Editing a nanobody against a bacterial nucleotidyltransferase family protein

The target is a bacterial protein of the nucleotidyltransferase family. The site is a patch of helix and loop near its N-terminus, and the binder is a 116-residue nanobody.

Target sequence: MNQTAAIVLAAGASRRLGQPKQALLHVGEPLLLRAARLARAAGAEPVIVVLGAYAAQLRPLLAGETVQIVENPDWEAGMGSSIRCGMAALPDTCEAVLFLVVDQPGLSVTHLQALLQATSGPYSMAASAYGQKLGVPAVFTARHFAALRTHEGPNGARQLLRSLPEQVARVPFPEGAWDIDRPEDLDRLSP

Starting nanobody: QVQLVESGGGLVRTGGSLRLSCAASGSLSSMSIFKWYRQAPGLQREWIATIYSRVFPPYASSVEGRFTGSRENEETVYLYLNNLEPEDTAVYYCEVYLILEAESYWGQGTQVTVSS

This is the structural model for those sequences.
């Protein structure tokens, strides 16, 4: 059995929204819990949740959930610090890692499963495709773990995807273009 | 300050049903979450259910299929106890967690007693 962990990147401050997007409800559950549930339903284990700006507020939401919580004290340095923080908690037995965020209400188990299955043959990575652009959710096999653990500054998973395009399976995800970032985006949620 | 009042407990026979309610005083913030717990004599408090919205929440395995939670509005939640057994005898508590404030408030509890 191939073991693929999920890292839910949930450390951000939601500055443009003005409230913790991780706790916004969609179809009756917080976006954070929805992301973790979908990752588990797609077959990822363990599920690691990286908290930051709202760690004290959000940790109680995860009580009783089958997840591993890590706190990134350096969350203000950007997404790269949260990726490194999550990678530090990754079990040595994992052969791949799935990264996802909480602010894409259109995410489905079907899309995550397609990403997890796309890393074969020449493809050491799989990424969500938004027309010409690539992004999260994305899957990286173990050959990329050293790069993910050591990136500095604003570098994130996106830069790695751009560096080796021939090794990236592109999985269309037009629904993911609808993210929650500003107050007007709240109309996309079904609380 | 928020105060919670649980009600609806009582004495019931095995197989019976009760509806517990939890009502908060005043208006709560838009980011509030209710939880139900119970505590049997001599045991630690046990989580039962977390209620985020009107959607049906997950439950503790010990009560799944028998208990149902719901939320009527921002200040009021219910717990429906069905097919009660003597092992369900406990004081039932509700908690409200105010996410933005990172604060919890608790009710006084309501006694449920199930006779054989």
């Amino acid at each position: 059995m191939n073991q693929t962990a999920a890292i839910v990147l949930a450390a951000g401050a939601s500055r443009r929204l003005g409230q913790p997007k991780q706790a916004l409800l969609h179809v009756g559950e917080p976006l954070l819990l929805r992301a973790a549930r979908l990752a588990r339903a797609a077959g990822a284990e363990p599920v690691i949740v990286v908290l930051g700006a709202y760690a004290a507020q959000l940790r109680p939401l995860l009580a009783g959930e089958t997840v591993q919580i890590v706190e990134n004290p350096d969350w203000e340095a950007g997404m790269g610090s949260s990726i490194r923080c999550g990678m530090a908690a990754l079990p040595d037995t994992c052969e791949a890692v799935l990264f996802l965020v909480v602010d894409q209400p259109g995410l489905s188990v079907t899309h995550l499963q397609a990403l997890l299955q796309a890393t074969s043959g020449p493809y050491s990575m799989a990424a969500s495709a938004y027309g010409q652009k690539l992004g999260v959710p994305a899957v990286f096999t173990a050959r990329h773990f050293a790069a993910l653990r050591t990136h500095e500054g604003p570098n994130g998973a996106r830069q790695l995807l751009r560096s080796l395009p021939e090794q990236v399976a592109r999985v269309p995800f037009p629904e993911g273009a609808w993210d929650i970032d500003r107050p007007e985006d709240l109309d996309r949620l079904s609380p | 300050q928020v105060q919670l009042v649980e009600s609806g407990g009582g004495l019931v026979r095995t197989g019976g049903s009760l509806r517990l309610s939890c009502a908060a005083s005043g208006s709560l913030s838009s980011m509030s979450i209710f939880k139900w717990y119970r505590q049997a004599p001599g045991l630690q408090r046990e989580w039962i259910a977390t209620i985020y919205s009107r959607v049906f929440p997950p439950y503790a395995s010990s009560v799944e299929g028998r208990f149902t939670g719901s939320r009527e509005n921002e200040e009021t939640v219910y717990l429906y106890l069905n097919n009660l057994e003597p092992e369900d005898t406990a004081v039932y508590y509700c908690e409200v967690y105010l996410i933005l404030e990172a604060e919890s408030y608790w009710g006084q509890g309501t006694q449920v007693t199930v006779s054989s």

Numbering runs sequentially along each chain, with no antibody scheme. At the start, the binder's CDR1 touches the target around A23 and L61, CDR2 around G28, P30 and L33, and CDR3 around P20, Q57 and P60. All edits are to the binder. The structures are computed, and every effect on binding is a judgment of a modelled interface, not a measurement.

Variant 1. With Y52I+Y97F+I99M, predicted binding goes down sharply. Before the edits, binder Y52 rests on target P30 and L33, Y97 hydrogen-bonds to the target's Q57 backbone, and I99 touches target A23 and L61. The variant cannot be placed reliably on the target, and no single edit can be blamed.

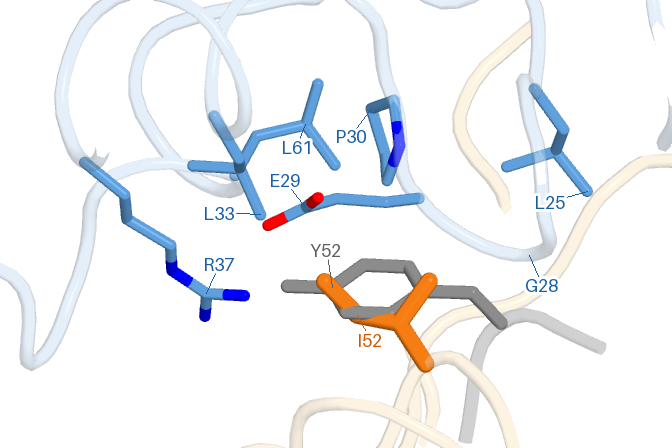
Y52I near target P30, L33 and L61, with the old side chain in gray, the new one in orange and target residues in blue. Throughout, dashed lines are the polar contacts of just the one model drawn; a bond that most other predictions lack is treated as absent in the text.

Variant 2. Introduced into CDR2, P57S is a large improvement for predicted binding. Neither side chain holds a steady contact, but neighboring F56 now lies against target E29 and P30, while V55 leaves target G28. Binder Y97 also gains a hydrogen bond to the target's A56 backbone. Removing proline's backbone constraint probably lets the loop settle differently. This becomes the running best.

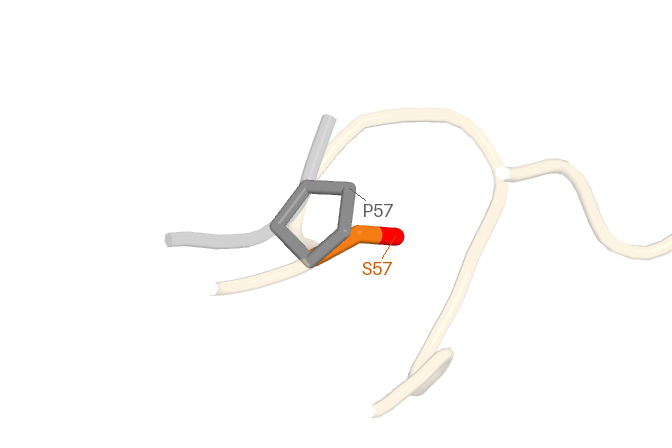
P57S, with no target residue close enough to draw.

Variant 3. Computationally, the binder carrying F56H binds far less favorably than the running best. Phenylalanine covers target E29 and P30, whereas histidine keeps no steady contact. The smaller, more polar ring seems poorly suited to lying against proline and the nonpolar stem of glutamate.

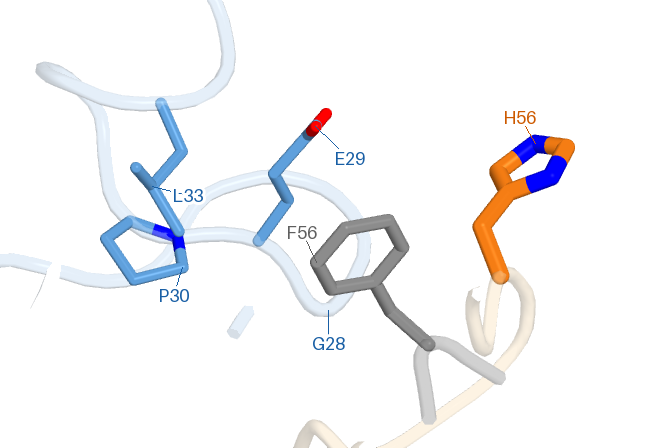
F56H beside target G28, E29, P30 and L33.

Variant 4. Y52N is strongly unfavorable for predicted binding. The CDR2 tyrosine sits on target P30 and L33, and with asparagine no dependable binding geometry emerges. A short amide presumably cannot replace a broad ring on this hydrophobic patch.

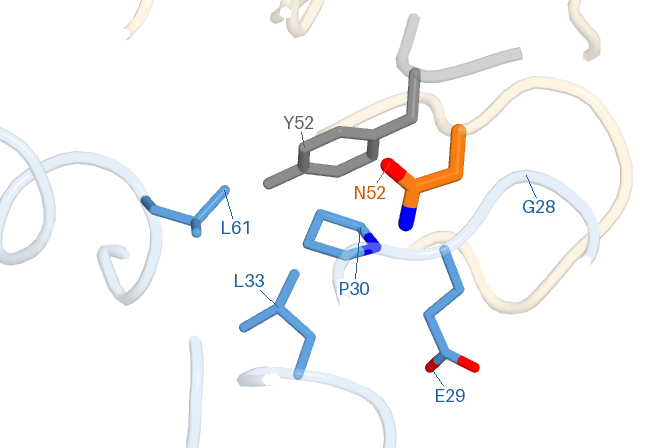
Y52N with target P30, L33 and L61.

Variant 5. After Y97W, the predicted affinity is about the same. Tryptophan in CDR3 keeps the contacts with target Q57 and P60, including the Q57 backbone hydrogen bond, but loses L61 and the bond to A56. A larger ring appears tolerable here, and the running best keeps tyrosine.

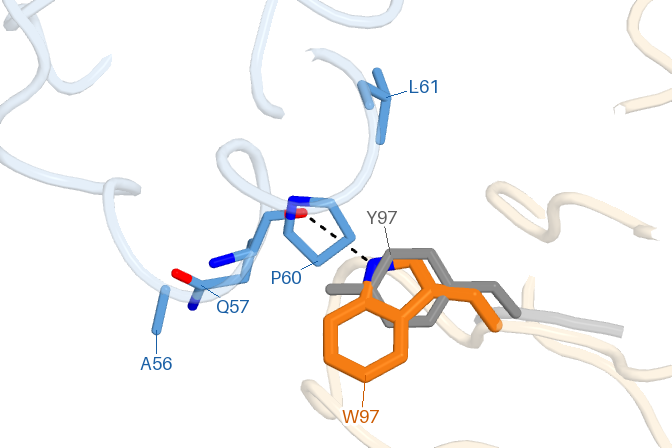
Y97W against target A56, Q57, P60 and L61.

Variant 6. Consider Y97M. Relative to the running best, the modelled affinity is greatly lowered. Methionine touches only target P60 and makes neither backbone hydrogen bond, and binder I99 comes away from target A23 and L61. Set beside tryptophan, this suggests that a flat ring supports CDR3 better than a flexible chain.

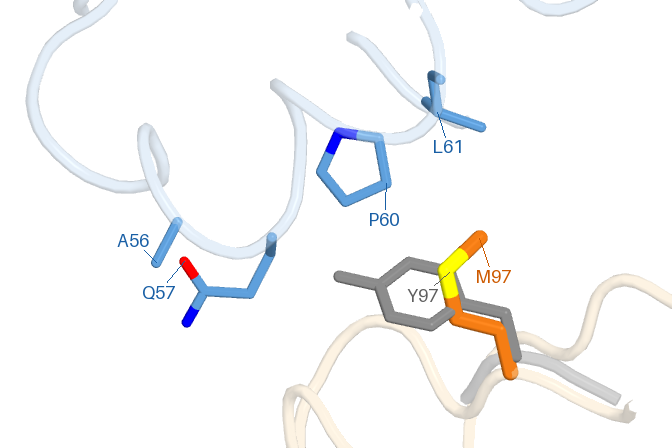
Y97M alongside target A56, Q57, P60 and L61.

Variant 7. With I33Y+Y97W+I99E, predicted binding drops steeply. The model finds no convincing arrangement, so there are no new contacts to read. Y97W alone is roughly neutral, and I99E puts a charge where isoleucine meets target A23, Q57 and L61. That could be costly, but this variant does not isolate it.

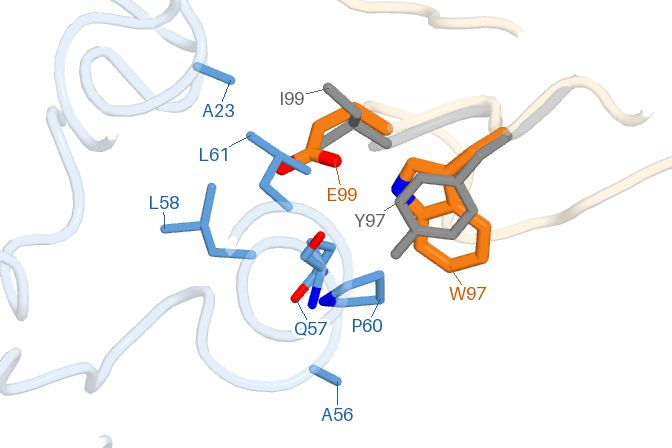
Y97W and I99E laid onto the earlier design's pose, near target A23, Q57, P60 and L61.

Variant 8. Introduced into CDR3, L100Y is a setback for predicted binding. Both side chains touch target P20, so the added bulk and hydroxyl bring no new partner. Binder Y97 loses its hydrogen bond to target A56, perhaps because the loop shifts.

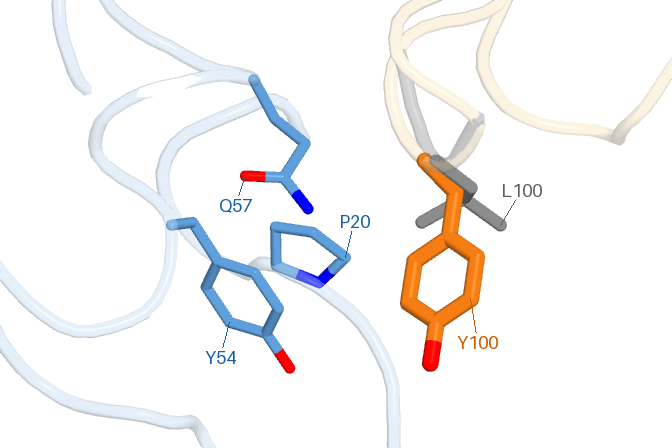
L100Y near target P20, Y54 and Q57.

Variant 9. In the computation, the binder carrying Y97F binds less favorably than the running best. The ring still lies on target Q57, P60 and L61, but without the hydroxyl the bonds to the A56 and Q57 backbone disappear. Binder M31 also leaves target Q19. In this setting the hydroxyl seems useful.

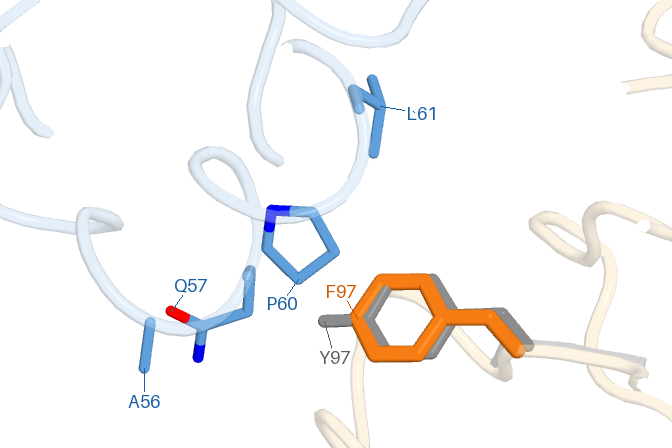
Y97F with target A56, Q57, P60 and L61.

Variant 10. I33Y is favorable for predicted binding. In CDR1, tyrosine keeps isoleucine's contact with target L61 and adds a hydrogen bond to the P60 backbone. That plausibly outweighs losing the contact of M31 with target Q19 and the bond from Y97 to target A56. I33Y joins P57S in the running best.

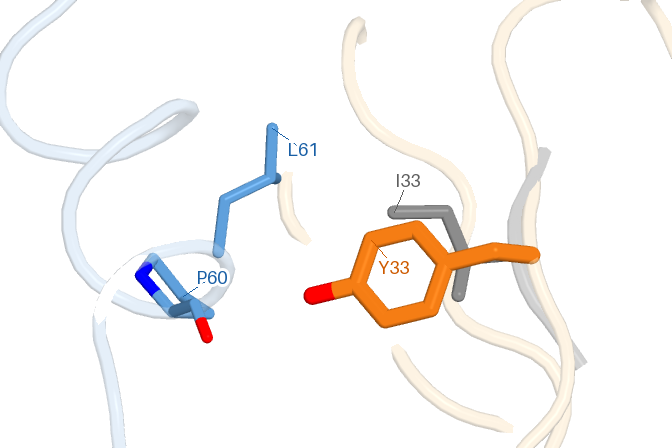
I33Y next to target P60 and L61.

Variant 11. After S30T+Y52F+Y97F, the expected affinity is lower. Binder position 30 has no steady contact either way, and F52 keeps target P30 and L33 while adding L61. F97 gives up the Q57 backbone bond, and I99 loses Q57, although Y33 gains a bond to the target's L61 backbone. The drop echoes Y97F alone, but the three effects cannot be separated.

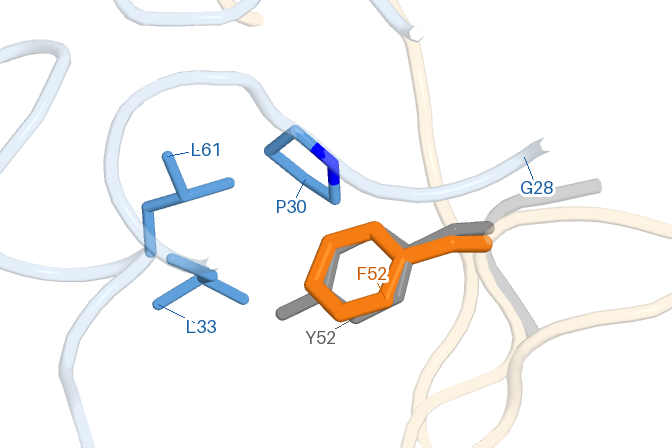
Y52F among target G28, P30, L33 and L61.

Variant 12. Consider Y52H. The predicted affinity is lowered a great deal relative to the running best. Histidine holds target P30 but no longer reaches L33, and binder A102 loses target Q57. Aromaticity alone appears insufficient, so the patch probably needs a larger, more hydrophobic ring.

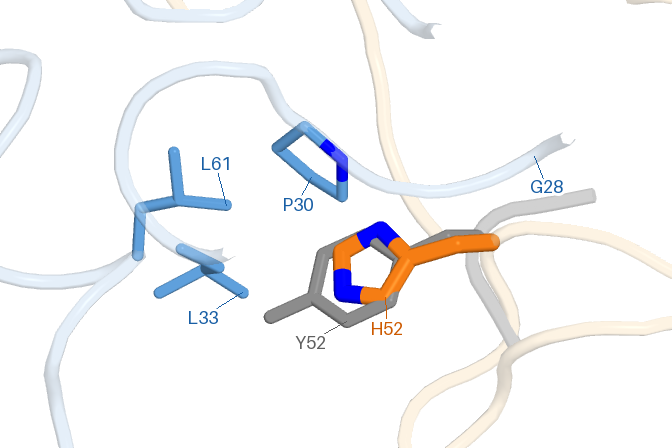
Y52H near target P30, L33 and L61.

Variant 13. With Y33V+P58R+Y97F, predicted binding goes up. In CDR2, R58 forms a salt bridge with target E65, where proline had no steady contact. V33 keeps target L61 but drops the P60 backbone bond, which binder K35 now makes. F97 lies across target Q57, P60 and L61 without a hydrogen bond. Framework W47 reaches target G64 and Y52 bonds to the L61 backbone, while M31 leaves target P20 and L24. The salt bridge is a tempting explanation, particularly as Y97F alone was unfavorable earlier, but the credit belongs to the set. All three edits enter the running best.

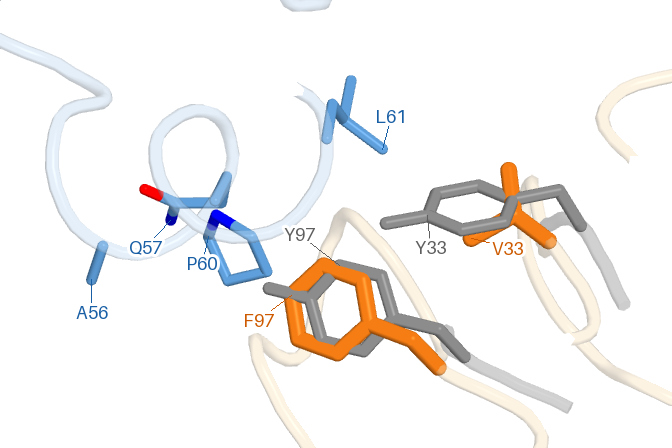
Y97F and Y33V beside target A56, Q57, P60 and L61.

Variant 14. Introduced on its own, Y52F is a roughly neutral change for predicted binding. Phenylalanine preserves the contacts with target P30, L33 and L61 and gives up only the L61 backbone bond. The ring therefore seems to matter more than the hydroxyl. Tyrosine stays in the running best.

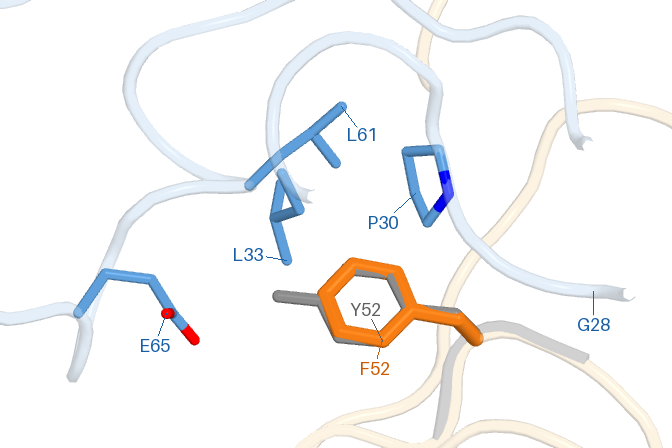
Y52F with target P30, L33, L61 and E65.

Variant 15. Computationally, the binder carrying L100F compares unfavorably with the running best. Phenylalanine keeps target P20 and adds Q19, so the contacts do not explain the decline. With tyrosine also faring worse, leucine's shape may simply fit this spot better than a ring.

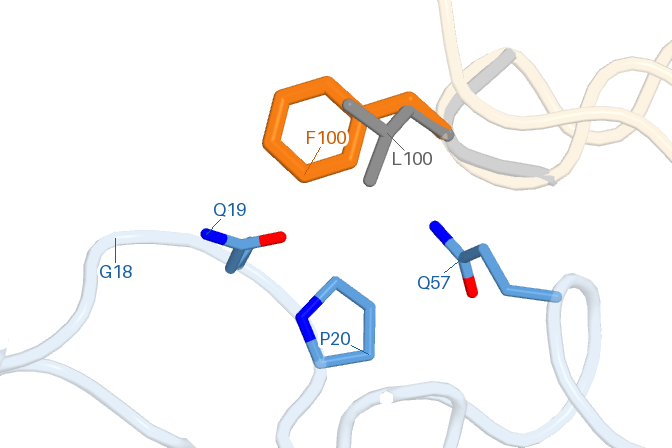
L100F near target Q19, P20 and Q57.

Variant 16. S57P is highly unfavorable for predicted binding. Position 57 again makes no steady contact, but binder F56 trades target P30 for V27, and F97 loses target L61. Restoring proline mirrors variant 2 and supports the idea that this position acts through the shape of CDR2.

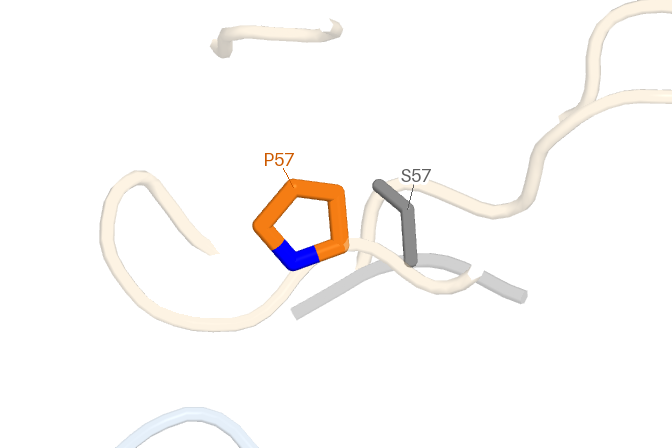
S57P, with no target residue within drawing range.

Variant 17. After L28I, the modelled affinity is essentially unchanged. Neither side chain at this CDR1 position steadily touches the target, so a conservative swap plausibly matters little, even though binder F97 loses target L61. The edit is not carried forward.

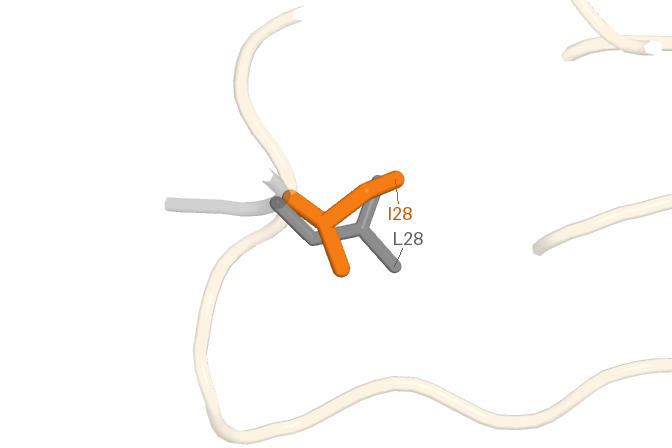
L28I, with no target residue near enough to show.

The best design overall is variant 13, which differs from the start by I33V+P57S+P58R+Y97F and is predicted to bind far better, with a confidently modelled interface.

Final nanobody: QVQLVESGGGLVRTGGSLRLSCAASGSLSSMSVFKWYRQAPGLQREWIATIYSRVFSRYASSVEGRFTGSRENEETVYLYLNNLEPEDTAVYYCEVFLILEAESYWGQGTQVTVSS

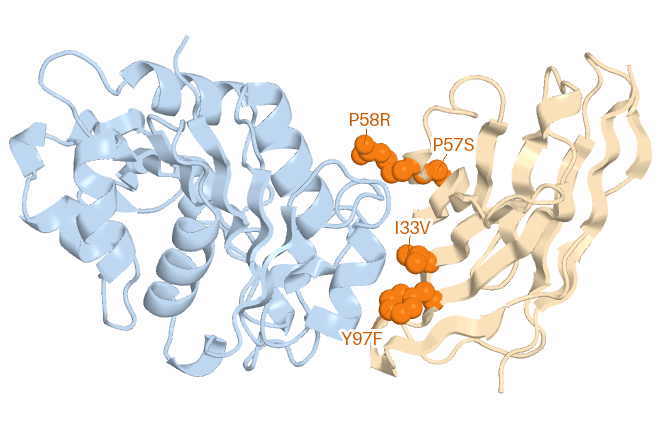
The final complex, with the target in pale blue, the binder in pale orange and side chains that differ from the start as orange spheres.

For this target, the predictions favor hydrophobic rings on two neighboring patches. One, around target P30 and L33, takes tyrosine or phenylalanine at binder position 52 and phenylalanine at 56, helped by serine instead of proline at 57. The other, target Q57, P60 and L61, takes an aromatic at binder 97. Tyrosine and tryptophan do similarly there, while phenylalanine appears in an improvement only alongside V33 and R58.

Around these rings, the favored design covers target L61 with position 33, where tyrosine beats isoleucine and valine serves in the final combination. It keeps M31 and I99 on target A23 and leucine at 100 on target P20. Its polar contacts include K35 and S53 to the target backbone at P60 and G28, and R58 to target E65, though none of these is tested alone.

The predictions argue against asparagine or histidine at 52, histidine at 56, proline at 57, methionine at 97, and tyrosine or phenylalanine at 100. A charge at 99 is also suspect, but the evidence comes only from a combined variant.